# A minibinder against a SLAP domain-containing protein

The target is a SLAP domain-containing protein from Tumebacillus.

Target sequence: MEENKQSFLSRLFNKQQGQQVQEATPVDESKIPTVGRTLAQTIIAFTSDQEEHFSEQEKEALRAQLLTMPKLQIGELNFLPLEAGLYQGGYYVKVFIRNGLDVQEEITLQEVPMYLLDAKNEPVAGGVFELQDFGTLRFGETRYWTFIYAQEQVYKTNADLTDFTIQIQG

Starting binder: SLRERVRERIEERLEEKRDEIPEDDYSKMRRKVIDVIREVLEEEGIEYEDEDFELAEAKVQQGRGRGLGDYMDEVIDTILSR

Co-folded model of the target and the binder:
């Protein structure tokens, strides 16, 4: 009762994502319909943070959007650009990252070197992103991810991103 | 300034609601902070979109300062710079 305003707000503002060990909650396969349970209905594997903060409407919109995408390309990671736009002197890029590696091992991503390209295939921004808290993906799972290019990573300001593409280096 | 007033109102509202904010669960703390930000913005008549929060989160996640205070500041900057 005698905590002052500064003490509480200081603790609140210094709280960081991932300070607590979080164990992945495995999907209980017995609760998923046997036919197509890992391919048809669980294609997007949201992070724990996304599960908590996205509305059910937002999650369903993303699932519907994924169903319109090309077939999963087996043997590689699939980076599917969804949307890009201006953000605070730089750009944002929204992507589906699909695991097409047909192996039993889950994958993770730590560094993603990515260029943002305009309609003329000319780079407008570039950087190496460290995907903290990306987690793991099983074969056939998709992660929704947003990349932010800060102003220092921009090669061309005010680019027209209507027909943008991305290029993963490496 | 408007930014300073908005920030002060958010801080005051968070302090008023401290008993409702769990201090041991980052995700629940962040949800309450988001709710307070929305309340204050609506009281001030400031328009915002849900995407503003998503982009601010993405930027903070890529940076070194990843506390809730950094998130709050980034959300305010995103919305007020529109």
């Amino acid at each position: 009762m005698e905590e002052n305003k500064q003490s509480f707000l200081s603790r609140l503002f210094n709280k960081q994502q991932g300070q607590q060990v979080q164990e992945a909650t495995p999907v209980d396969e017995s609760k998923i319909p046997t036919v197509g349970r890992t391919l048809a209905q669980t294609i997007i594997a949201f992070t724990s943070d996304q599960e908590e903060h996205f509305s059910e409407q937002e999650k369903e919109a993303l699932r519907a959007q994924l169903l319109t995408m090309p077939k999963l390309q087996i043997g590689e990671l699939n980076f599917l650009p969804l949307e890009a736009g201006l953000y605070q002197g730089g750009y944002y890029v929204k992507v589906f990252i699909r695991n097409g590696l047909d192996v039993q091992e889950e994958i993770t991503l730590q560094e993603v070197p990515m260029y943002l390209l305009d309609a003329k295939n000319e780079p407008v921004a570039g950087g190496v992103f460290e995907l903290q808290d990306f987690g793991t993906l099983r074969f056939g799972e998709t992660r929704y991810w947003t990349f932010i290019y800060a102003q220092e990573q921009v090669y061309k300001t005010n680019a027209d991103l209507t027909d943008f593409t991305i290029q993963i280096q490496g | 300034s408007l930014r300073e007033r908005v920030r002060e109102r958010i801080e005051e509202r968070l302090e008023e609601k401290r008993d409702e904010i769990p201090e041991d669960d980052y995700s629940k703390m962040r949800r309450k902070v988001i709710d307070v930000i929305r309340e204050v913005l609506e009281e001030e008549g400031i328009e915002y979109e849900d995407e503003d929060f998503e982009l601010a989160e993405a930027k903070v996640q890529q940076g070194r300062g990843r506390g809730l205070g950094d998130y709050m500041d980034e959300v305010i900057d995103t919305i007020l710079s529109r």

All structures and binding effects described here are predicted by computation, and none has been measured in the laboratory.

## Helix 3 and the loop that follows

The binder with E54D/Q62M should bind far less avidly than the starting design, our first incumbent. Both positions lie on helix 3. Binder Glu54 forms a salt bridge with target Lys94 and hydrogen bonds to Tyr144 and Thr146, while binder Gln62 lies against target Phe129 and Ile148, hydrogen bonding to the latter's backbone. Aspartate has less reach and methionine lacks the amide, but the mutant cannot be placed reliably, so either could be responsible.

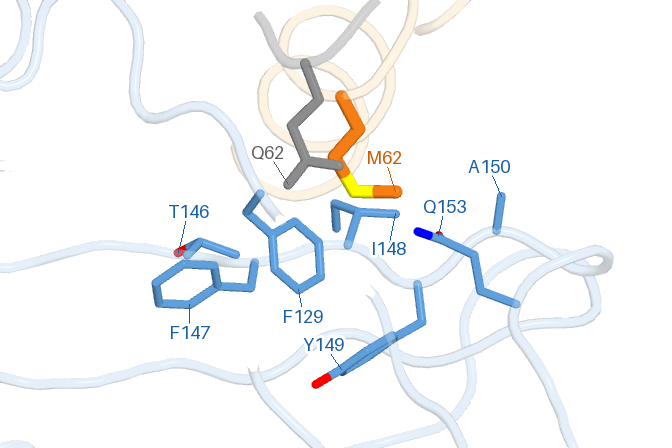
Q62M, laid onto the earlier pose near target Phe129, Phe147 and Ile148, with the old side chain gray, the new one orange and target residues blue. Each close-up shows one of several predicted models, with close polar atoms joined by dashes; the discussion ignores those that don't recur across predictions.

K59A/G67T leaves the predicted hold on the target tighter. On helix 3, Ala59 gives up the lysine's hydrogen bond to target Gln88 but still touches Tyr87 and Ile148. In the binder's loop, Gly67 only grazes the target, whereas Thr67 hydrogen bonds to the backbone of target Phe13 and rests on Asn14 and Gln16. That new anchor may explain the gain, though neither substitution is tested alone. Both carry forward in the new incumbent.

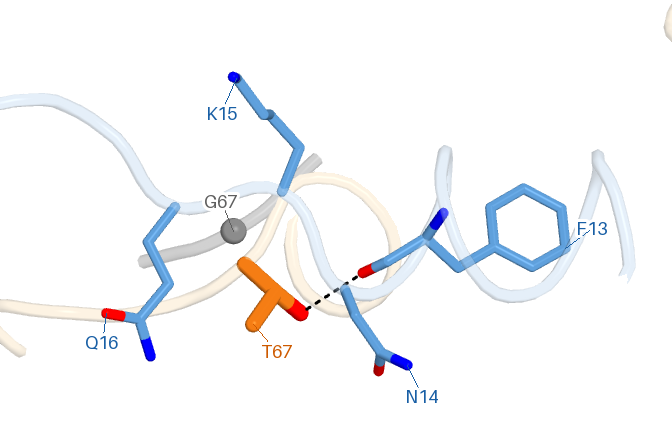
G67T beside target Phe13, Asn14, Lys15 and Gln16.

## The target's N-terminal helix and strand face

The computed outcome of L14E/L68Y is a large loss of engagement. Binder Leu14, on helix 1, covers target Leu12 and Phe13, and Leu68, on helix 4, also meets Leu12. Neither replacement keeps a stable contact, and the binder shifts, with helix 1 also releasing target Phe8 and Leu9. A carboxylate and a bulky phenol are probably poor substitutes on this greasy patch.

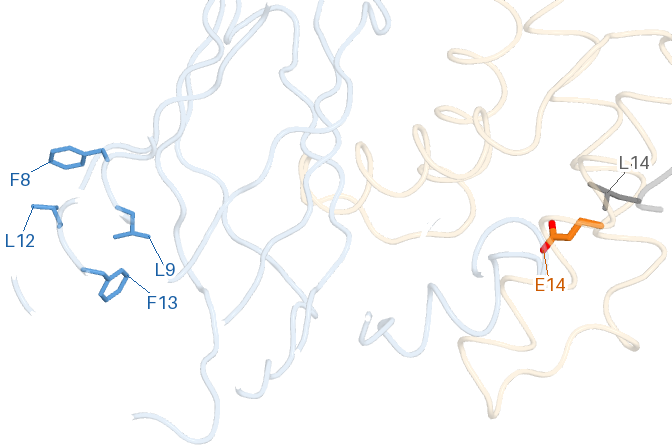
L14E with target Phe8, Leu9, Leu12 and Phe13.

With A58L/R66I, the prediction is much worse binding. Binder Ala58 sits on helix 3 against target Thr146 and Ile148, while Arg66, in the loop, only skims target Lys15 to Gln17. The mutant has no trustworthy pose to inspect, but I suspect leucine is too large for the alanine's space.

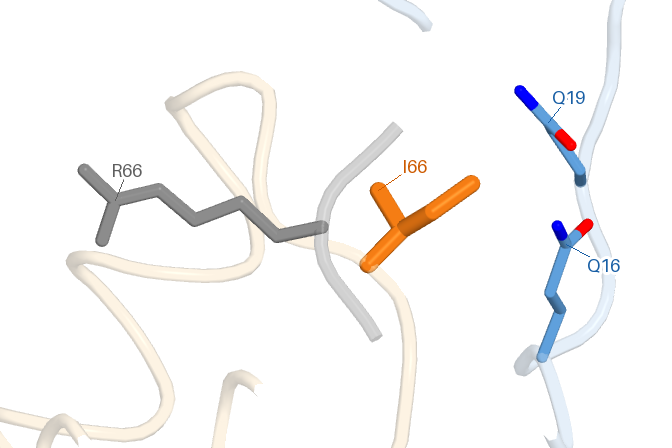
R66I near target Gln16 and Gln19.

The I21A/E54M mutant should bind far less avidly than the incumbent. Binder Ile21, in the loop after helix 1, leans on target Phe8, and Glu54 hydrogen bonds to target Tyr144 and Thr146. Again no dependable pose emerges. Alanine offers less hydrophobic surface and methionine has no carboxylate, so both sites may suffer.

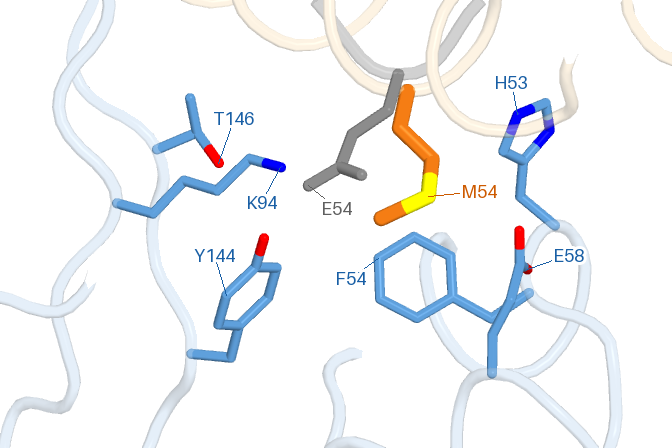
E54M among target Lys94, Tyr144 and Thr146.

Y26V/L68F loosens the modelled hold. On helix 2, binder Tyr26 spans target Lys15, Gln16 and Gln17, but valine reaches only Gln17. Binder Phe68 keeps the backbone hydrogen bond to target Lys15, yet trades Leu12 for contacts with Lys15 and Gln17. Like tyrosine before it, this aromatic fails to reproduce the leucine's fit, although the shorter residue at 26 may contribute too.

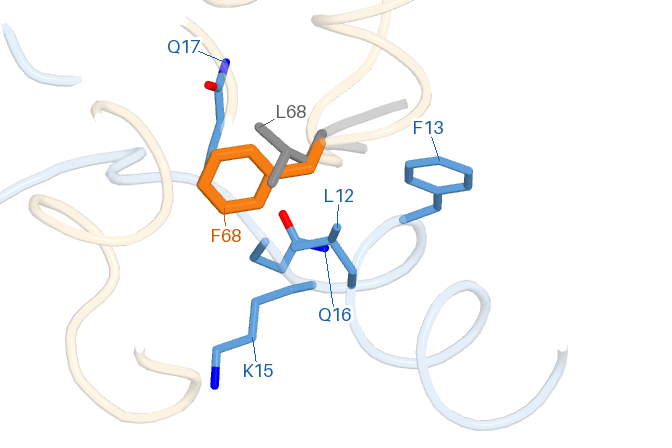
L68F with target Leu12, Phe13, Lys15 and Gln17.

For E54D alone, the predicted outcome is a loss. The binder's aspartate loses the hydrogen bonds to target Tyr144 and Thr146 and sits near the like charge of target Glu58. Since the charge is conserved, the glutamate's extra methylene seems to matter for bringing the carboxylate to its partners.

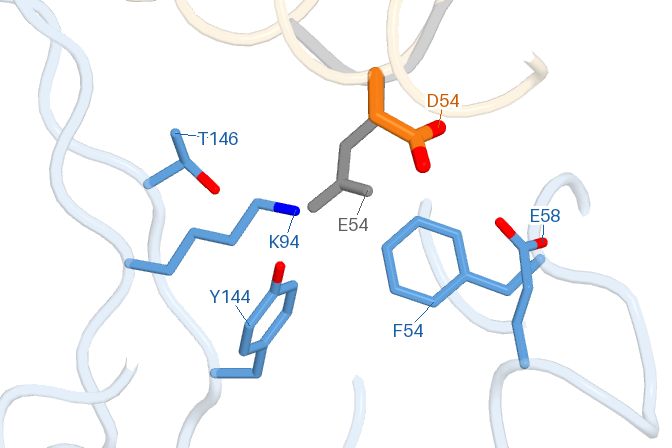
E54D with target Glu58, Lys94, Tyr144 and Thr146.

E11K/R66I is expected to bind worse. On helix 1, binder Glu11 lies against target Leu9 and Phe13, and lysine retains only Phe13. Binder Ile66 is as peripheral as the arginine. The lost packing is a possible cause, and the milder decline here suggests that Leu58 contributed to the large loss with A58L/R66I.

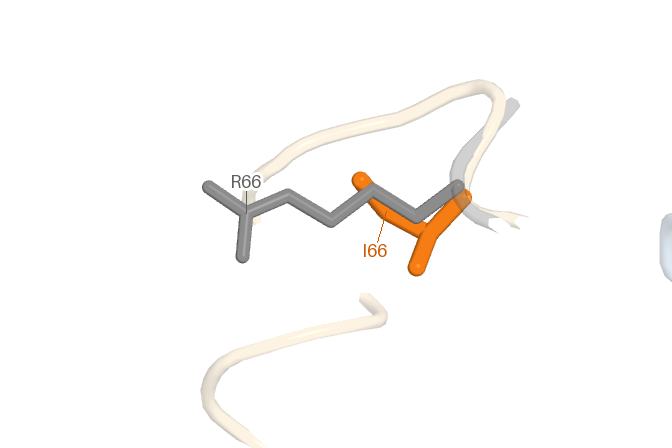
R66I, with no target residue close enough to be drawn.

The binder with E51G/L55W should bind far less avidly than the incumbent. On helix 3, Glu51 pairs with target Lys94 and Leu55 nestles against target Tyr87 and Tyr92. The mutant's placement is too uncertain to read. Glycine removes the charge and tends to weaken a helix, while tryptophan may crowd the tyrosines.

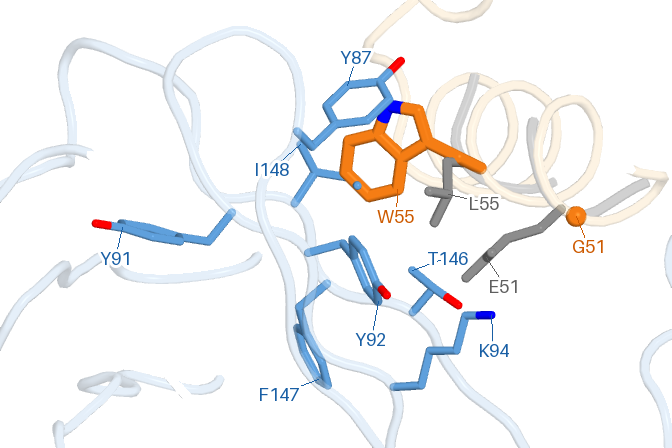
L55W and E51G, laid onto the earlier pose near target Tyr87, Tyr92 and Lys94.

## Around target Asp49, Glu52 and His53

R31K/I76L leaves the predicted hold much tighter. On helix 2, binder Arg31 hydrogen bonds to the backbone of target Glu52 and His53. Lys31 keeps the first of these bonds, lies against both residues and adds a salt bridge to Glu52. Nearby, binder Ser27 gains a hydrogen bond to target Asp49. Position 76, on helix 4, has no lasting target contact with either side chain. The salt bridge is the obvious candidate, but Leu76 could help through the binder's own packing. This mutant becomes the incumbent.

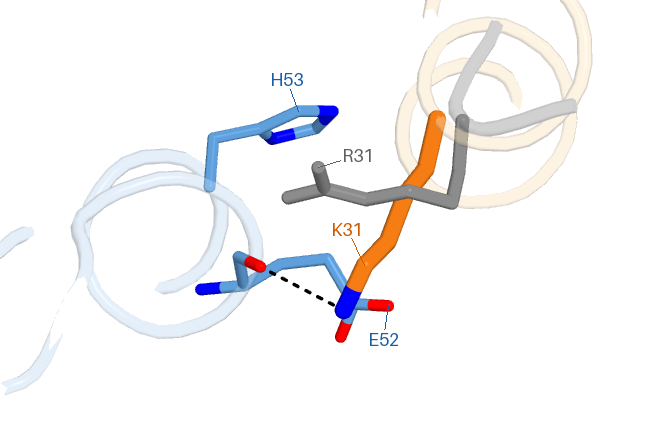
R31K beside target Glu52 and His53.

The computed outcome of E57H is an improvement. Binder Glu57, on helix 3, hydrogen bonds to target Gln17 but sits close to the negatively charged Asp49. Histidine gives up Gln17 and instead rests on Asp49 and hydrogen bonds to it. Turning a repulsion into a favorable contact probably accounts for the gain, and His57 joins the incumbent.

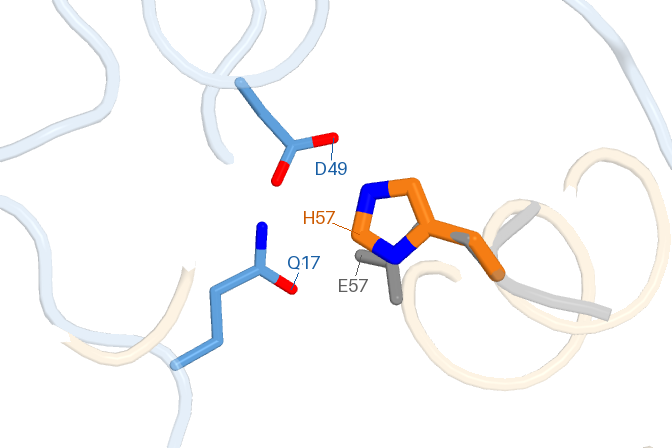
E57H with target Gln17 and Asp49.

## Helix 1 and the contacts around target Lys94

L14H/E54A is predicted to bind much worse. Binder His14 does not keep the leucine's contacts with target Leu12 and Phe13, and Ala54 loses the salt bridge to target Lys94 and the hydrogen bond to Tyr144. The binder shifts and helix 1 lets go of target Phe8 and Leu9, as with the earlier polar replacement of Leu14. Two separate anchors appear to be weakened at once.

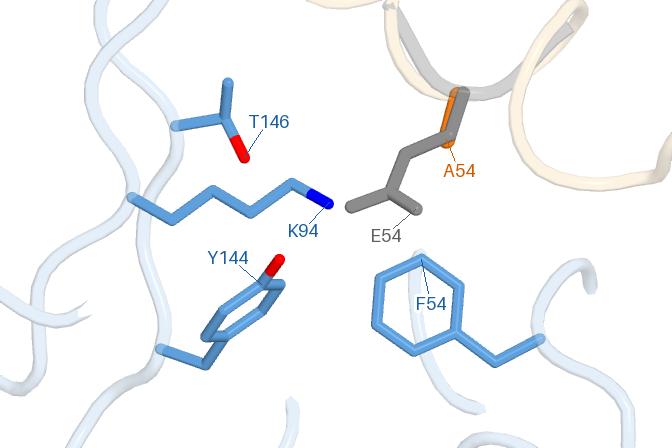
E54A with target Lys94, Tyr144 and Thr146.

The R7M mutant should bind about as avidly as the incumbent. Binder Arg7, on helix 1, just brushes target Phe13, and methionine makes no persistent contact. The position seems too marginal to matter much, and the substitution is not kept.

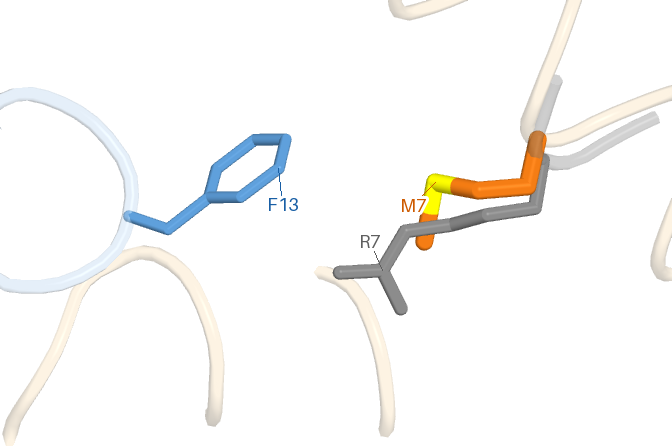
R7M near target Phe13.

E15A/K28N leaves the modelled hold much looser. On helix 1, binder Ala15 still touches target Lys5, as the glutamate does. On helix 2, Asn28 loses the lysine's contact with target Glu52, and neighboring binder Ser27 loses hydrogen bonds to target Asp49 and His53. Removing a positive charge near these acids, and a negative one near Lys5, could both hurt, though the contacts do not fully explain so large a drop.

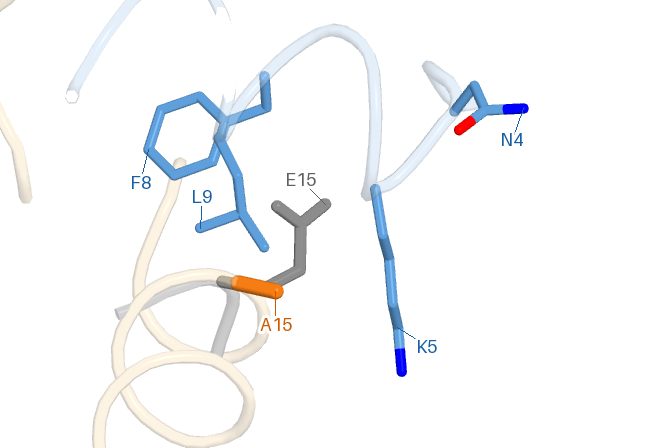
E15A with target Asn4, Lys5, Phe8 and Leu9.

For E51L, the expected outcome is a loss. Binder Glu51 bridges to target Lys94 despite the like charge of nearby Glu83. Leucine removes both interactions and settles against target Tyr92. The salt bridge is apparently worth more than the new packing and relieved repulsion together.

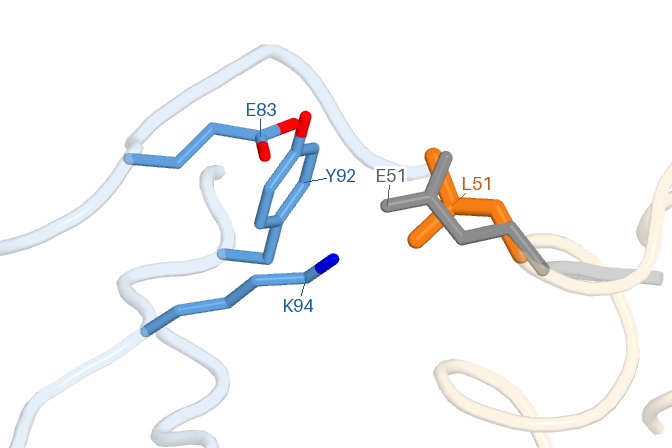
E51L among target Glu83, Tyr92 and Lys94.

E54A/L68K is predicted to bind worse. Binder Ala54 again gives up target Lys94 and Tyr144, while Lys68 loses both the packing on target Leu12 and the backbone hydrogen bond to Lys15. The pose moves, and helix 1 loses contacts with target Leu9, Leu12 and Phe13. A charge is probably unwelcome at 68, though its cost cannot be separated from that of losing Glu54.

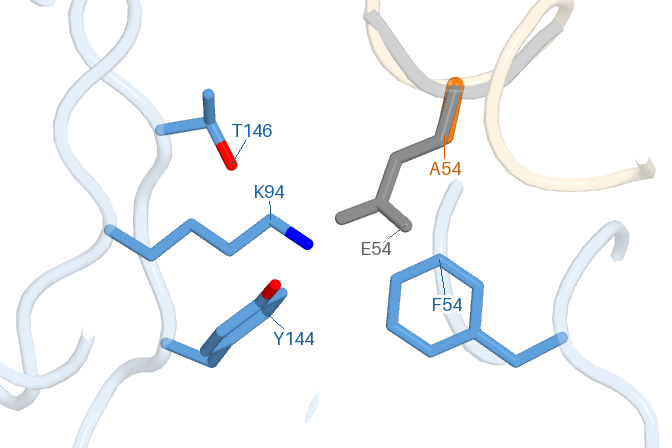
E54A with target Phe54, Lys94, Tyr144 and Thr146.

## What the target wants

The best design carries R31K/E57H/K59A/G67T/I76L. It is predicted to bind far better than the start, with a confidently modelled interface.

Final binder: SLRERVRERIEERLEEKRDEIPEDDYSKMRKKVIDVIREVLEEEGIEYEDEDFELAHAAVQQGRGRTLGDYMDEVLDTILSR

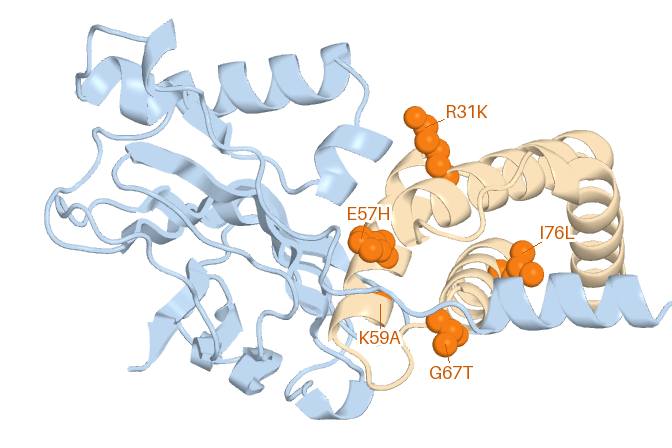
The whole final complex, with the target pale blue, the binder pale orange and side chains that differ from the start as orange spheres.

The predictions favor hydrophobic cover for target Phe8, Leu12 and Phe13, supplied by binder Leu14, Ile21 and Leu68. Along the adjoining loop, they favor a hydrogen-bonding threonine at binder position 67 and the broad ring of Tyr26. On the target's strands, they favor glutamates at binder positions 51 and 54 toward Lys94 and Tyr144, with Leu55, Gln62 and small residues at 58 and 59 fitting around Tyr87, Tyr92 and Ile148. Target Asp49 and Glu52 appear to want donors and positive charge, provided by binder His57, Lys28 and Lys31.

The predictions argue against shortening or neutralizing Glu54, replacing Glu51 with a nonpolar residue, or placing an acid at 57. Polar residues at 14, aromatic or charged ones at 68, and extra bulk at 55 or 58 also look unfavorable. The evidence is most direct at 51, 54 and 57, where single substitutions isolate the effect; the other preferences are inferred from paired changes.